# Fitting a nanobody to a lysine-rich helical surface

How can a binder satisfy a row of positively charged lysines while covering the hydrophobic side chains beside them? This site poses that problem on a transcription factor TFIIB cyclin-like domain-containing protein from a Nitrosopumilales archaeon.

Target sequence: MVIELDIRIPTVDPIKCIARIANQINLNQKIKQKAIKIMNAAIKSALSAGKSPMGLAASTLYLSCLINGCNNMGQTVFAQTAGVTEVTIRNICKNLRNHLDLS

Starting nanobody: QVQLQESGGGSVQAGGSLKLSCAASGRTSGILSMGWFRQAPGQDREFVATIWPGGSTEYADSVKGRFTISRDNAKNTGYLQMNSLKPEDTAVYYCAAESVYSDSGPNTFDYWGQGTQVTVSS

Folding the sequences together gives this model.
């Protein structure tokens, strides 16, 4: 079945995607807020263009978990929850780490 | 913890220029936005400008077209070029920085400098 789409593609808010993923796997507010902080910096630094909003959200949540010490969650959990590949998360995280100077 | 040190303040005649510097030291990885604020006697601290690591900027309306914020990420230093200065720009200018490692929420500046005085004479 082929559906002809309007040339205007719906915009998905990556901040809303952070909340959706975090709530689905029961991440606390501190982790959500840190992910939003990273996401805002990524958007302002032109690091979000051409990337899946769910992939960005999963990646910022993964990085937030690492910073906040919830290391029992690997990239696989975030990839499955977000409906993206682990490769997607790995590549976005590498990009964010390099350009935002994250350890 | 990050320490911020401003420099470049001083006295200048109206219409003149000054360039402020803000050197970050300590744990400088994870600095996201850097900003400048100012406070005149008896007034609340006022936003002046913000810059993000990729170079995107925001300015208060009162300084647009006259002030330019910049940063050198390799030196962990921010700058505020102030042109066409007016007596109304007289204030203590504070550098501020947002860190990914602080527990504060988004869009919050975590670290502040001690301030540098800028005085613009008529």
């Amino acid at each position: 079945m082929v559906i002809e789409l309007d040339i205007r593609i719906p915009t998905v808010d990556p901040i809303k995607c952070i909340a959706r993923i975090a709530n689905q796997i029961n991440l606390n507010q501190k982790i959500k807020q840190k992910a939003i902080k990273i996401m805002n910096a990524a958007i302002k630094s032109a690091l979000s263009a051409g990337k899946s909003p769910m992939g960005l959200a999963a990646s910022t949540l993964y990085l937030s978990c690492l910073i906040n010490g919830c290391n029992n969650m690997g990239q696989t959990v975030f990839a499955q929850t977000a409906g993206v590949t682990e490769v997607t998360i790995r590549n976005i995280c590498k990009n964010l780490r390099n350009h935002l100077d994250l350890s | 913890q990050v320490q911020l040190q401003e420099s470049g303040g001083g006295s200048v005649q109206a219409g003149g220029s000054l360039k402020l510097s803000c050197a970050a030291s300590g744990r400088t990885s994870g600095i996201l936005s850097m900003g400048w604020f100012r406070q005149a006697p008896g007034q609340d601290r006022e936003f002046v400008a913000t810059i993000w690591p990729g170079g995107s900027t925001e300015y208060a309306d009162s300084v647009k077209g006259r002030f330019t914020i910049s940063r050198d990420n390799a030196k962990n230093t921010g700058y505020l070029q102030m042109n066409s200065l007016k007596p109304e720009d007289t204030a203590v200018y504070y550098c501020a920085a947002e860190s990914v490692y602080s527990d504060s929420g988004p869009n919050t500046f975590d670290y502040w400098g001690q301030g540098t005085q800028v005085t613009v004479s008529s």

Both the structures and the effect of every substitution are computed predictions, not measurements. Numbering is sequential along each chain, and residues belong to the nanobody unless marked as the target's.

Initially, Gly30 and Leu32 in the CDR1 loop meet target Asp101, Lys37 and Ala41, while CDR2 lies against target Lys44, Ser45 and Leu100. CDR3 surrounds target Lys37 with polar groups and sets Val100 against target Ile38, Ile67 and Leu102. Each trial modifies the baseline, the best design so far, and is compared with it.

## Thr28Trp + Pro106Leu + Asp110Val

What do hydrophobic substitutions in CDR1 and CDR3 do? Computed binding goes down sharply. Trp28, like threonine, only grazes target Asp101, and Leu106 adds target Lys37 to its packing partners. Val110, however, loses aspartate's salt bridge to that lysine, a plausible cost that this trial cannot isolate.

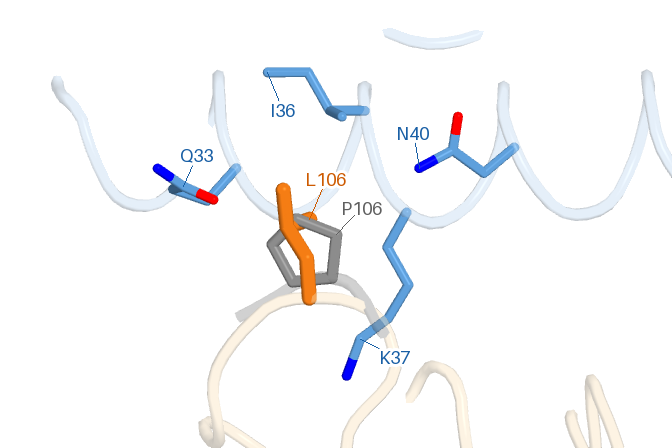
Pro106Leu, with the old side chain gray, the new one orange, and target Gln33, Ile36, Lys37 and Asn40 blue. Throughout, dashed lines are the polar contacts of just the one model drawn; some don't hold up in repeat predictions, and the text doesn't count them.

## Ser29Lys + Ile31Ala + Ser56Gly

What if CDR1 gains a lysine while two side chains shrink? The calculation strongly disfavors this and cannot place the binder reliably. Ser29 and Ile31 make only glancing contacts in the baseline, while Ser56 rests against target Lys44. Ile31 may support its own loop, but the contacts leave the cause open.

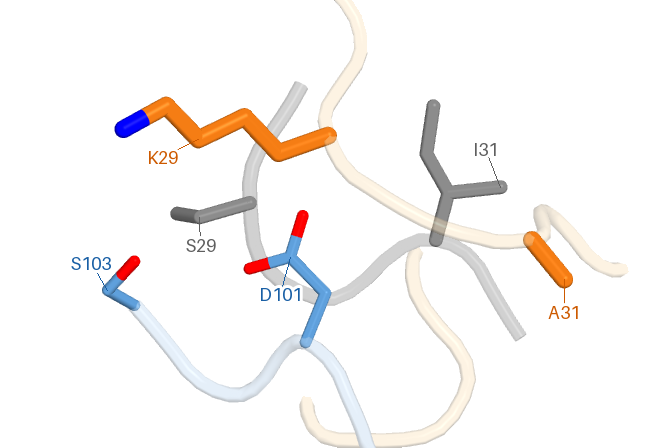
Ser29Lys + Ile31Ala, with target Asp101 and Ser103.

## Thr28His + Ser99Asp + Pro106Val

How does an extra CDR3 acid fare alongside histidine and valine? Computed binding goes down. His28 stays peripheral, and Asp99 keeps its backbone hydrogen bond to target Lys37 without forming a salt bridge. Val106 retains target Ile36 but loses target Gln33, and Ser104's backbone releases target Lys37. No single change clearly explains the decline.

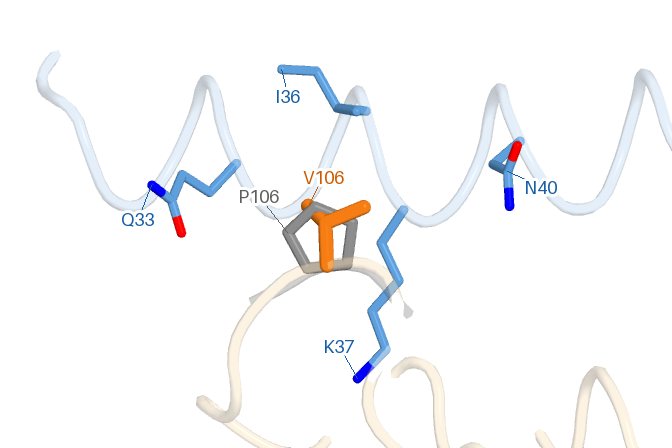
Pro106Val beside target Gln33, Ile36, Lys37 and Asn40.

## Gly30Ala + Ile31Thr + Asp110Glu

What follows from an added methyl, a new hydroxyl and a longer acid? Computed binding falls steeply, leaving no trustworthy complex. In the baseline, Gly30 bonds backbone to backbone with target Asp101. That approach may require glycine's size or flexibility, although altering Ile31 or the Asp110 salt bridge could also matter.

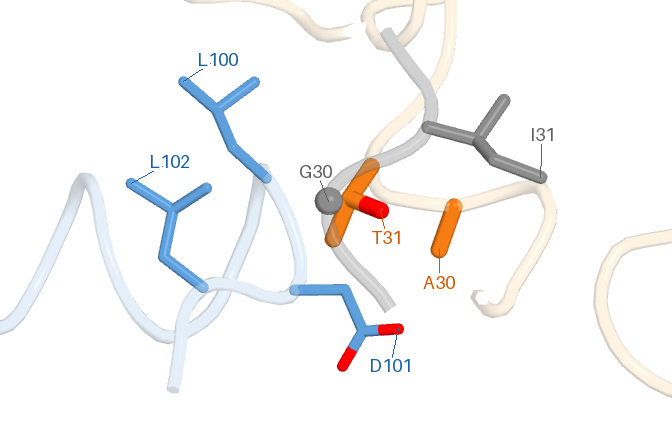
Gly30Ala + Ile31Thr laid onto the baseline pose, with target Leu100, Asp101 and Leu102.

## Ser29Ile + Glu58Arg

What happens when a hydrophobic CDR1 substitution accompanies a CDR2 charge reversal? The pair is disfavored by the calculation. Ile29 gains packing against target Leu102 and Ser103, but Arg58 forfeits the salt bridge to target Lys44, and Trp52 loses target Ala41. Repulsion between arginine and lysine may outweigh the new packing.

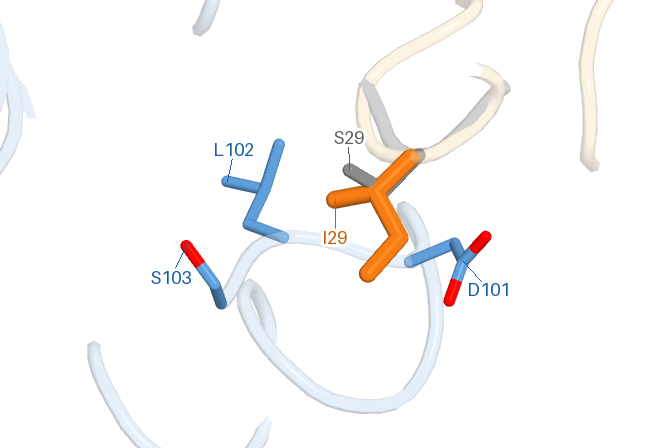
Ser29Ile near target Asp101, Leu102 and Ser103.

## Ser102Arg + Gly105Arg

How does CDR3 respond to two arginines? Computed binding is essentially unchanged, so the baseline stays. Arg102 bonds to target Lys34 and Lys37 through its backbone, which may make the side chain's identity unimportant, and Arg105 merely brushes target Gln33. Asp103 gains a salt bridge to target Lys34 as Ser104 loses its backbone bond.

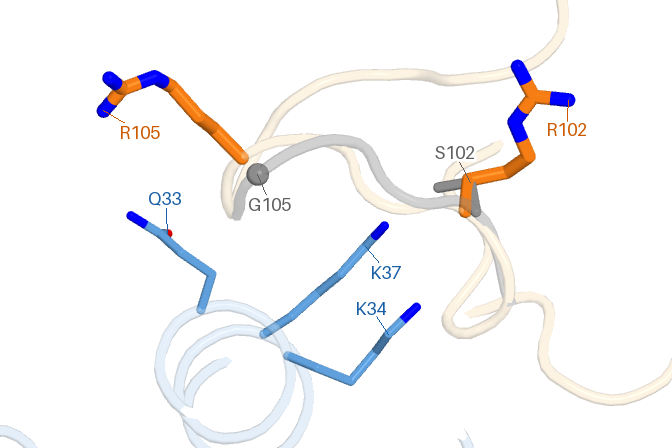
Ser102Arg + Gly105Arg, with target Gln33, Lys34 and Lys37.

## Ser29Arg + Leu32Ser + Val100Thr

What if two hydrophobic residues turn polar and position 29 gains a charge? The variant is heavily disfavored by the calculation, and its placement is uncertain. Baseline Leu32 lies against target Lys37 and Ala41, while Val100 covers the patch around target Ile38. Hydroxyls are costly to bury without partners, which may explain the loss.

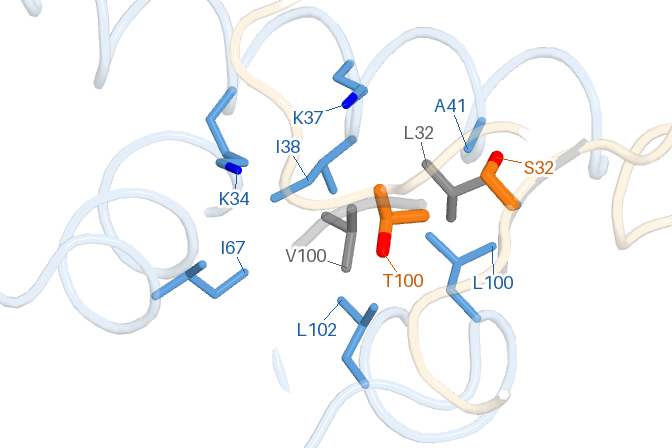
Val100Thr + Leu32Ser overlaid on the baseline pose, with target residues including Lys37, Ile38, Ala41 and Ile67.

## Tyr101Trp + Gly105Pro

What comes of a larger aromatic ring and a stiffer CDR3 backbone? Computed binding goes up, and both substitutions enter the baseline. Trp101 still covers target Ile67 but gives up tyrosine's hydrogen bonds to target Ser103, while Asp103 adds a salt bridge to target Lys34. Pro105 has little contact and may steady the loop, though either substitution could be responsible.

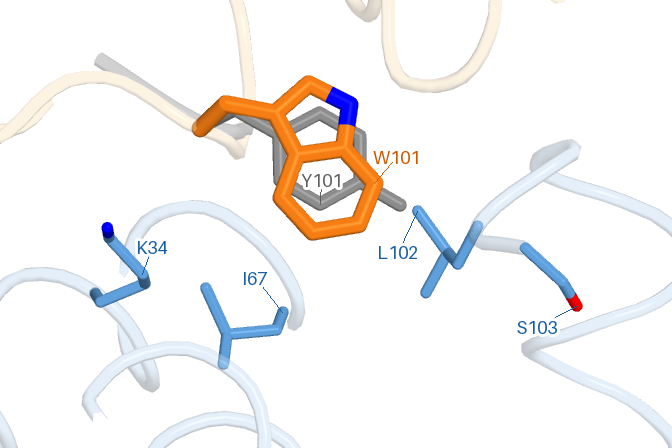
Tyr101Trp among target Lys34, Ile67, Leu102 and Ser103.

## Gly30Asp + Leu32Gln

How does a more polar CDR1 fare? Computed binding drops greatly, with no dependable pose. Aspartate may disturb Gly30's backbone pairing with target Asp101, and glutamine's amide probably suits target Ala41 and the hydrocarbon stem of target Lys37 less well than leucine does.

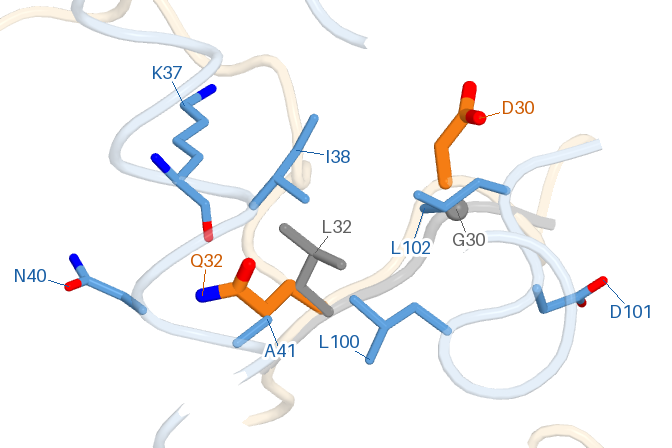
Leu32Gln + Gly30Asp laid onto the baseline pose, with target residues including Lys37, Ala41 and Asp101.

## Ser99Arg + Asp110Ser

What if CDR3 gains a base and loses an acid? The calculation strongly disfavors the pair and finds no convincing arrangement. In the baseline, Ser99's backbone bonds to target Lys37, which Asp110 now only skims. Making that lysine's surroundings more positive plausibly repels it.

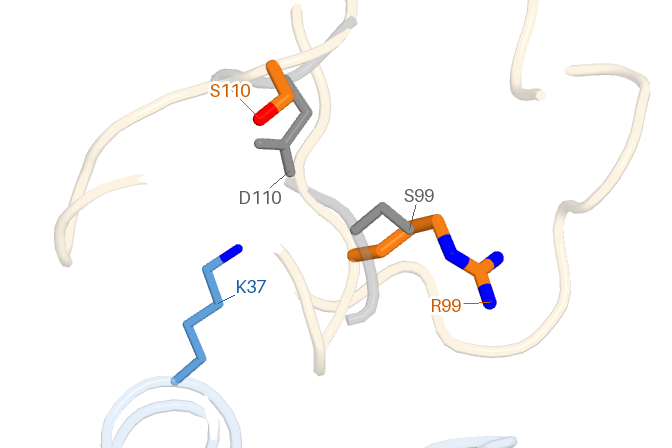
Ser99Arg + Asp110Ser overlaid on the baseline pose, beside target Lys37.

## Glu58Gln + Ser102Gln

What do glutamines in CDR2 and CDR3 change? Computed binding holds about level, and neither is kept. Gln102 retains a backbone bond to target Lys37, though not to target Lys34. Gln58 loses the salt bridge to target Lys44, suggesting that this bridge is dispensable and that arginine's earlier cost, if any, came from its charge or bulk.

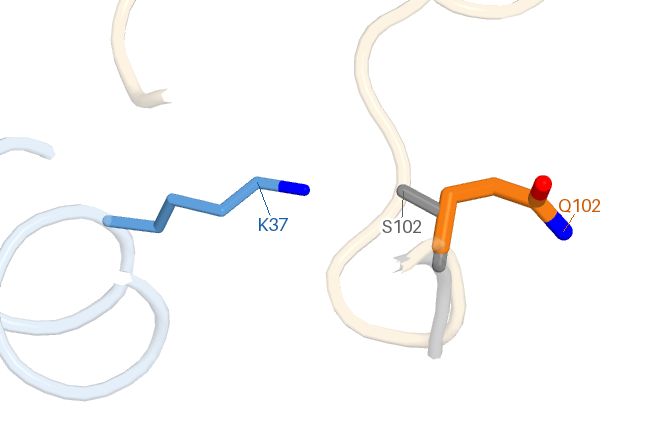
Ser102Gln next to target Lys37.

## Glu98Arg + Ser104Asn

What results from a CDR3 charge reversal plus a hydroxyl-to-amide swap? Computed binding goes far down, and the pose is unresolved. Baseline Glu98 sits near target Lys37, which Ser104 holds through both backbone and side chain. Arginine could repel the lysine, and asparagine could misalign those hydrogen bonds.

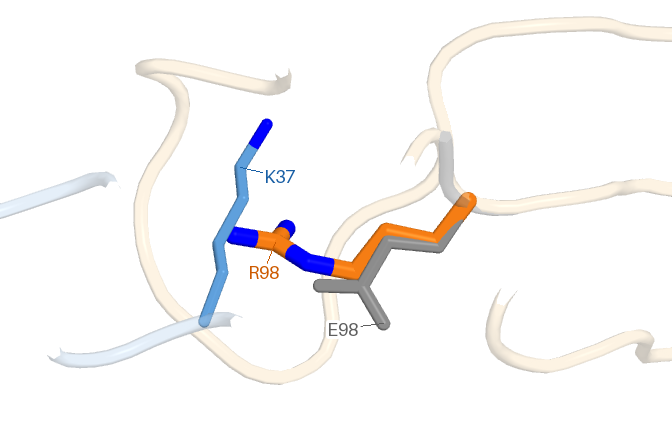
Glu98Arg laid onto the baseline pose, near target Lys37.

## Leu32His + Ser102Arg + Ser104Arg

How does a CDR1 histidine combine with two CDR3 arginines? The set is strongly disfavored by the calculation, with no reliable placement. All three original residues touch target Lys37. Since Arg102 is tolerated in an earlier trial, suspicion falls on losing Leu32's hydrophobic surface or Ser104's small hydroxyl.

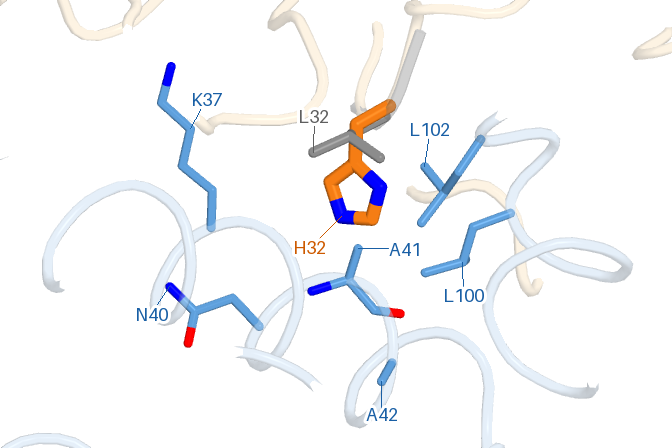
Leu32His overlaid on the baseline pose, with target residues including Lys37, Ala41 and Leu100.

## Thr28Ser + Asp110Gly

What does trimming one side chain each in CDR1 and CDR3 do? Computed binding declines. Position 28 loses its faint contact with target Asp101, and position 110 its own with target Lys37. Ser99's bond to that lysine and Asp103's packing against target Lys30 also disappear, hinting that Asp110 helps organize CDR3.

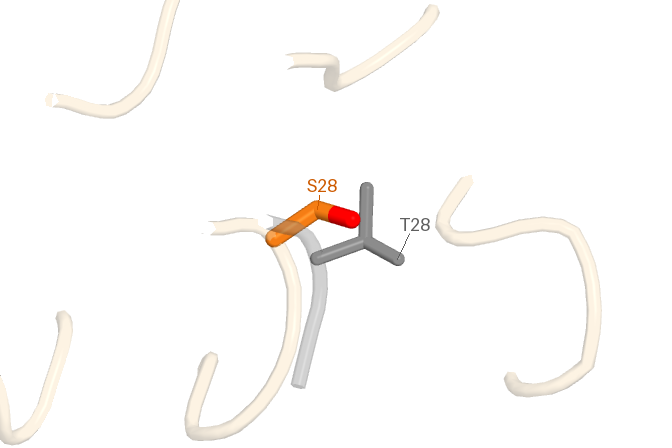
Thr28Ser, with no target residue near enough to draw.

## Thr28Ser + Asp103Gly + Asp110Leu

What if Ser28 comes with the removal of two CDR3 acids? Computed binding plunges, and no credible complex emerges. Baseline Asp103 forms salt bridges with target Lys30 and Lys34, which glycine cannot supply. Losing so much negative charge opposite these lysines is a likely cause, though loop shape may also suffer.

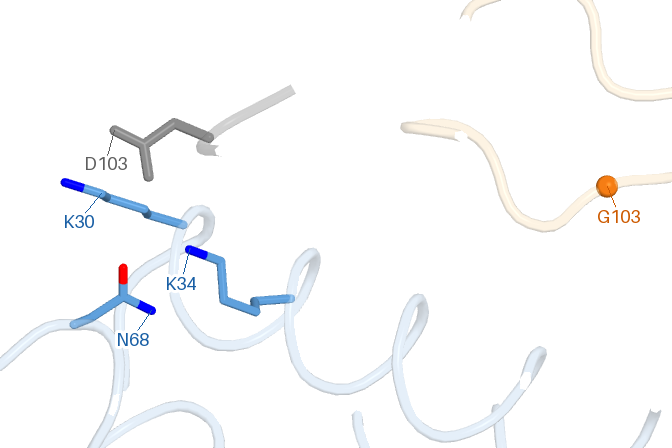
Asp103Gly laid onto the baseline pose, with target Lys30, Lys34 and Asn68.

## Pro53Ala + Gly54Arg + Ser102Ala

How does a CDR2 arginine fare alongside two alanines? The calculation favors this set, which becomes the baseline. Where Gly54 offers only a backbone bond to target Ser45, Arg54 lies along target Ser45, Leu47 and His99, hydrogen bonding to the serine's backbone and to the histidine. That reach plausibly outweighs Ala53's weaker contact with target Leu100, although it is not tested alone. Ala102 preserves its backbone bonds, Ser104 loses its own, and Asp110 regains the salt bridge to target Lys37.

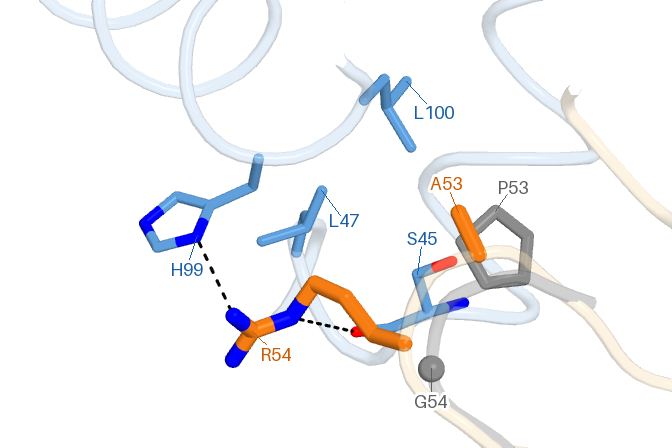
Gly54Arg + Pro53Ala, with target Ser45, Leu47, His99 and Leu100.

## Ser56Thr + Pro106Ala

What follows from adding a methyl in CDR2 and removing a ring in CDR3? Computed binding rises, and both substitutions are kept. Thr56 maintains serine's hydrogen bond to the backbone of target Lys44. Ala106 trades target Gln33 and Ile36 for target Asn40 while retaining target Lys37. Asn107 now bonds to target Asn40, and Leu32 and Ala53 settle against target Leu100, suggesting a small adjustment across the interface.

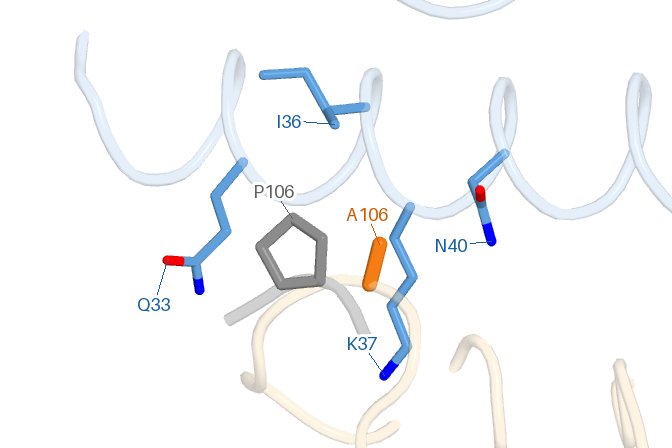
Pro106Ala beside target Gln33, Ile36, Lys37 and Asn40.

## What this target wants from a binder

The best design carries Pro53Ala + Gly54Arg + Ser56Thr + Tyr101Trp + Ser102Ala + Gly105Pro + Pro106Ala. Its computed binding is far above the start's, and its interface is confidently predicted.

Final sequence: QVQLQESGGGSVQAGGSLKLSCAASGRTSGILSMGWFRQAPGQDREFVATIWARGTTEYADSVKGRFTISRDNAKNTGYLQMNSLKPEDTAVYYCAAESVWADSPANTFDYWGQGTQVTVSS

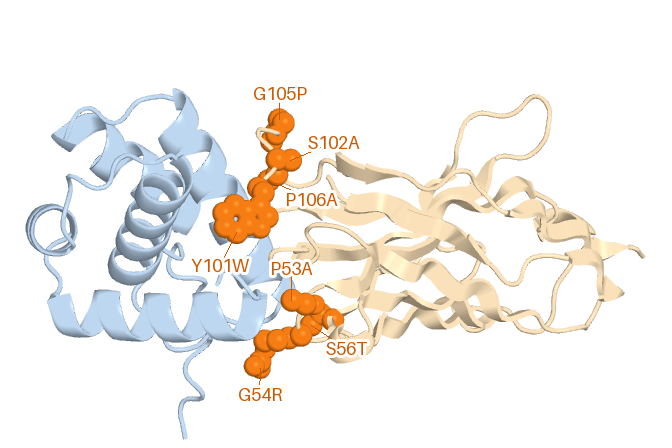
The whole final complex, with the target pale blue, the binder pale orange, and side chains that differ from the start as orange spheres.

The predictions favor acids and small polar residues facing the lysines under CDR3: Asp103 for target Lys30 and Lys34, and Glu98, Ser99, Ser104 and Asp110 around target Lys37. They also favor hydrophobic Leu32 and Val100, an aromatic residue at 101 against target Ile67, and glycine at 30 for backbone pairing. Trp52 covers target Ala41 and Lys44 but is never varied.

Charge appears to matter locally, since arginine at 54 finds partners in target Ser45, Leu47 and His99. Proline at 105, alanine at 106 and threonine at 56 belong to favored combinations, while position 102 accepts varied side chains and position 58 tolerates a neutral one.

The predictions disfavor designs that put polar residues at 32 or 100, replace Gly30 or Ile31, remove Asp103 or Asp110, or place arginine at 58, 98, 99 or 104. Because every trial combines substitutions, these preferences for individual positions remain inferences.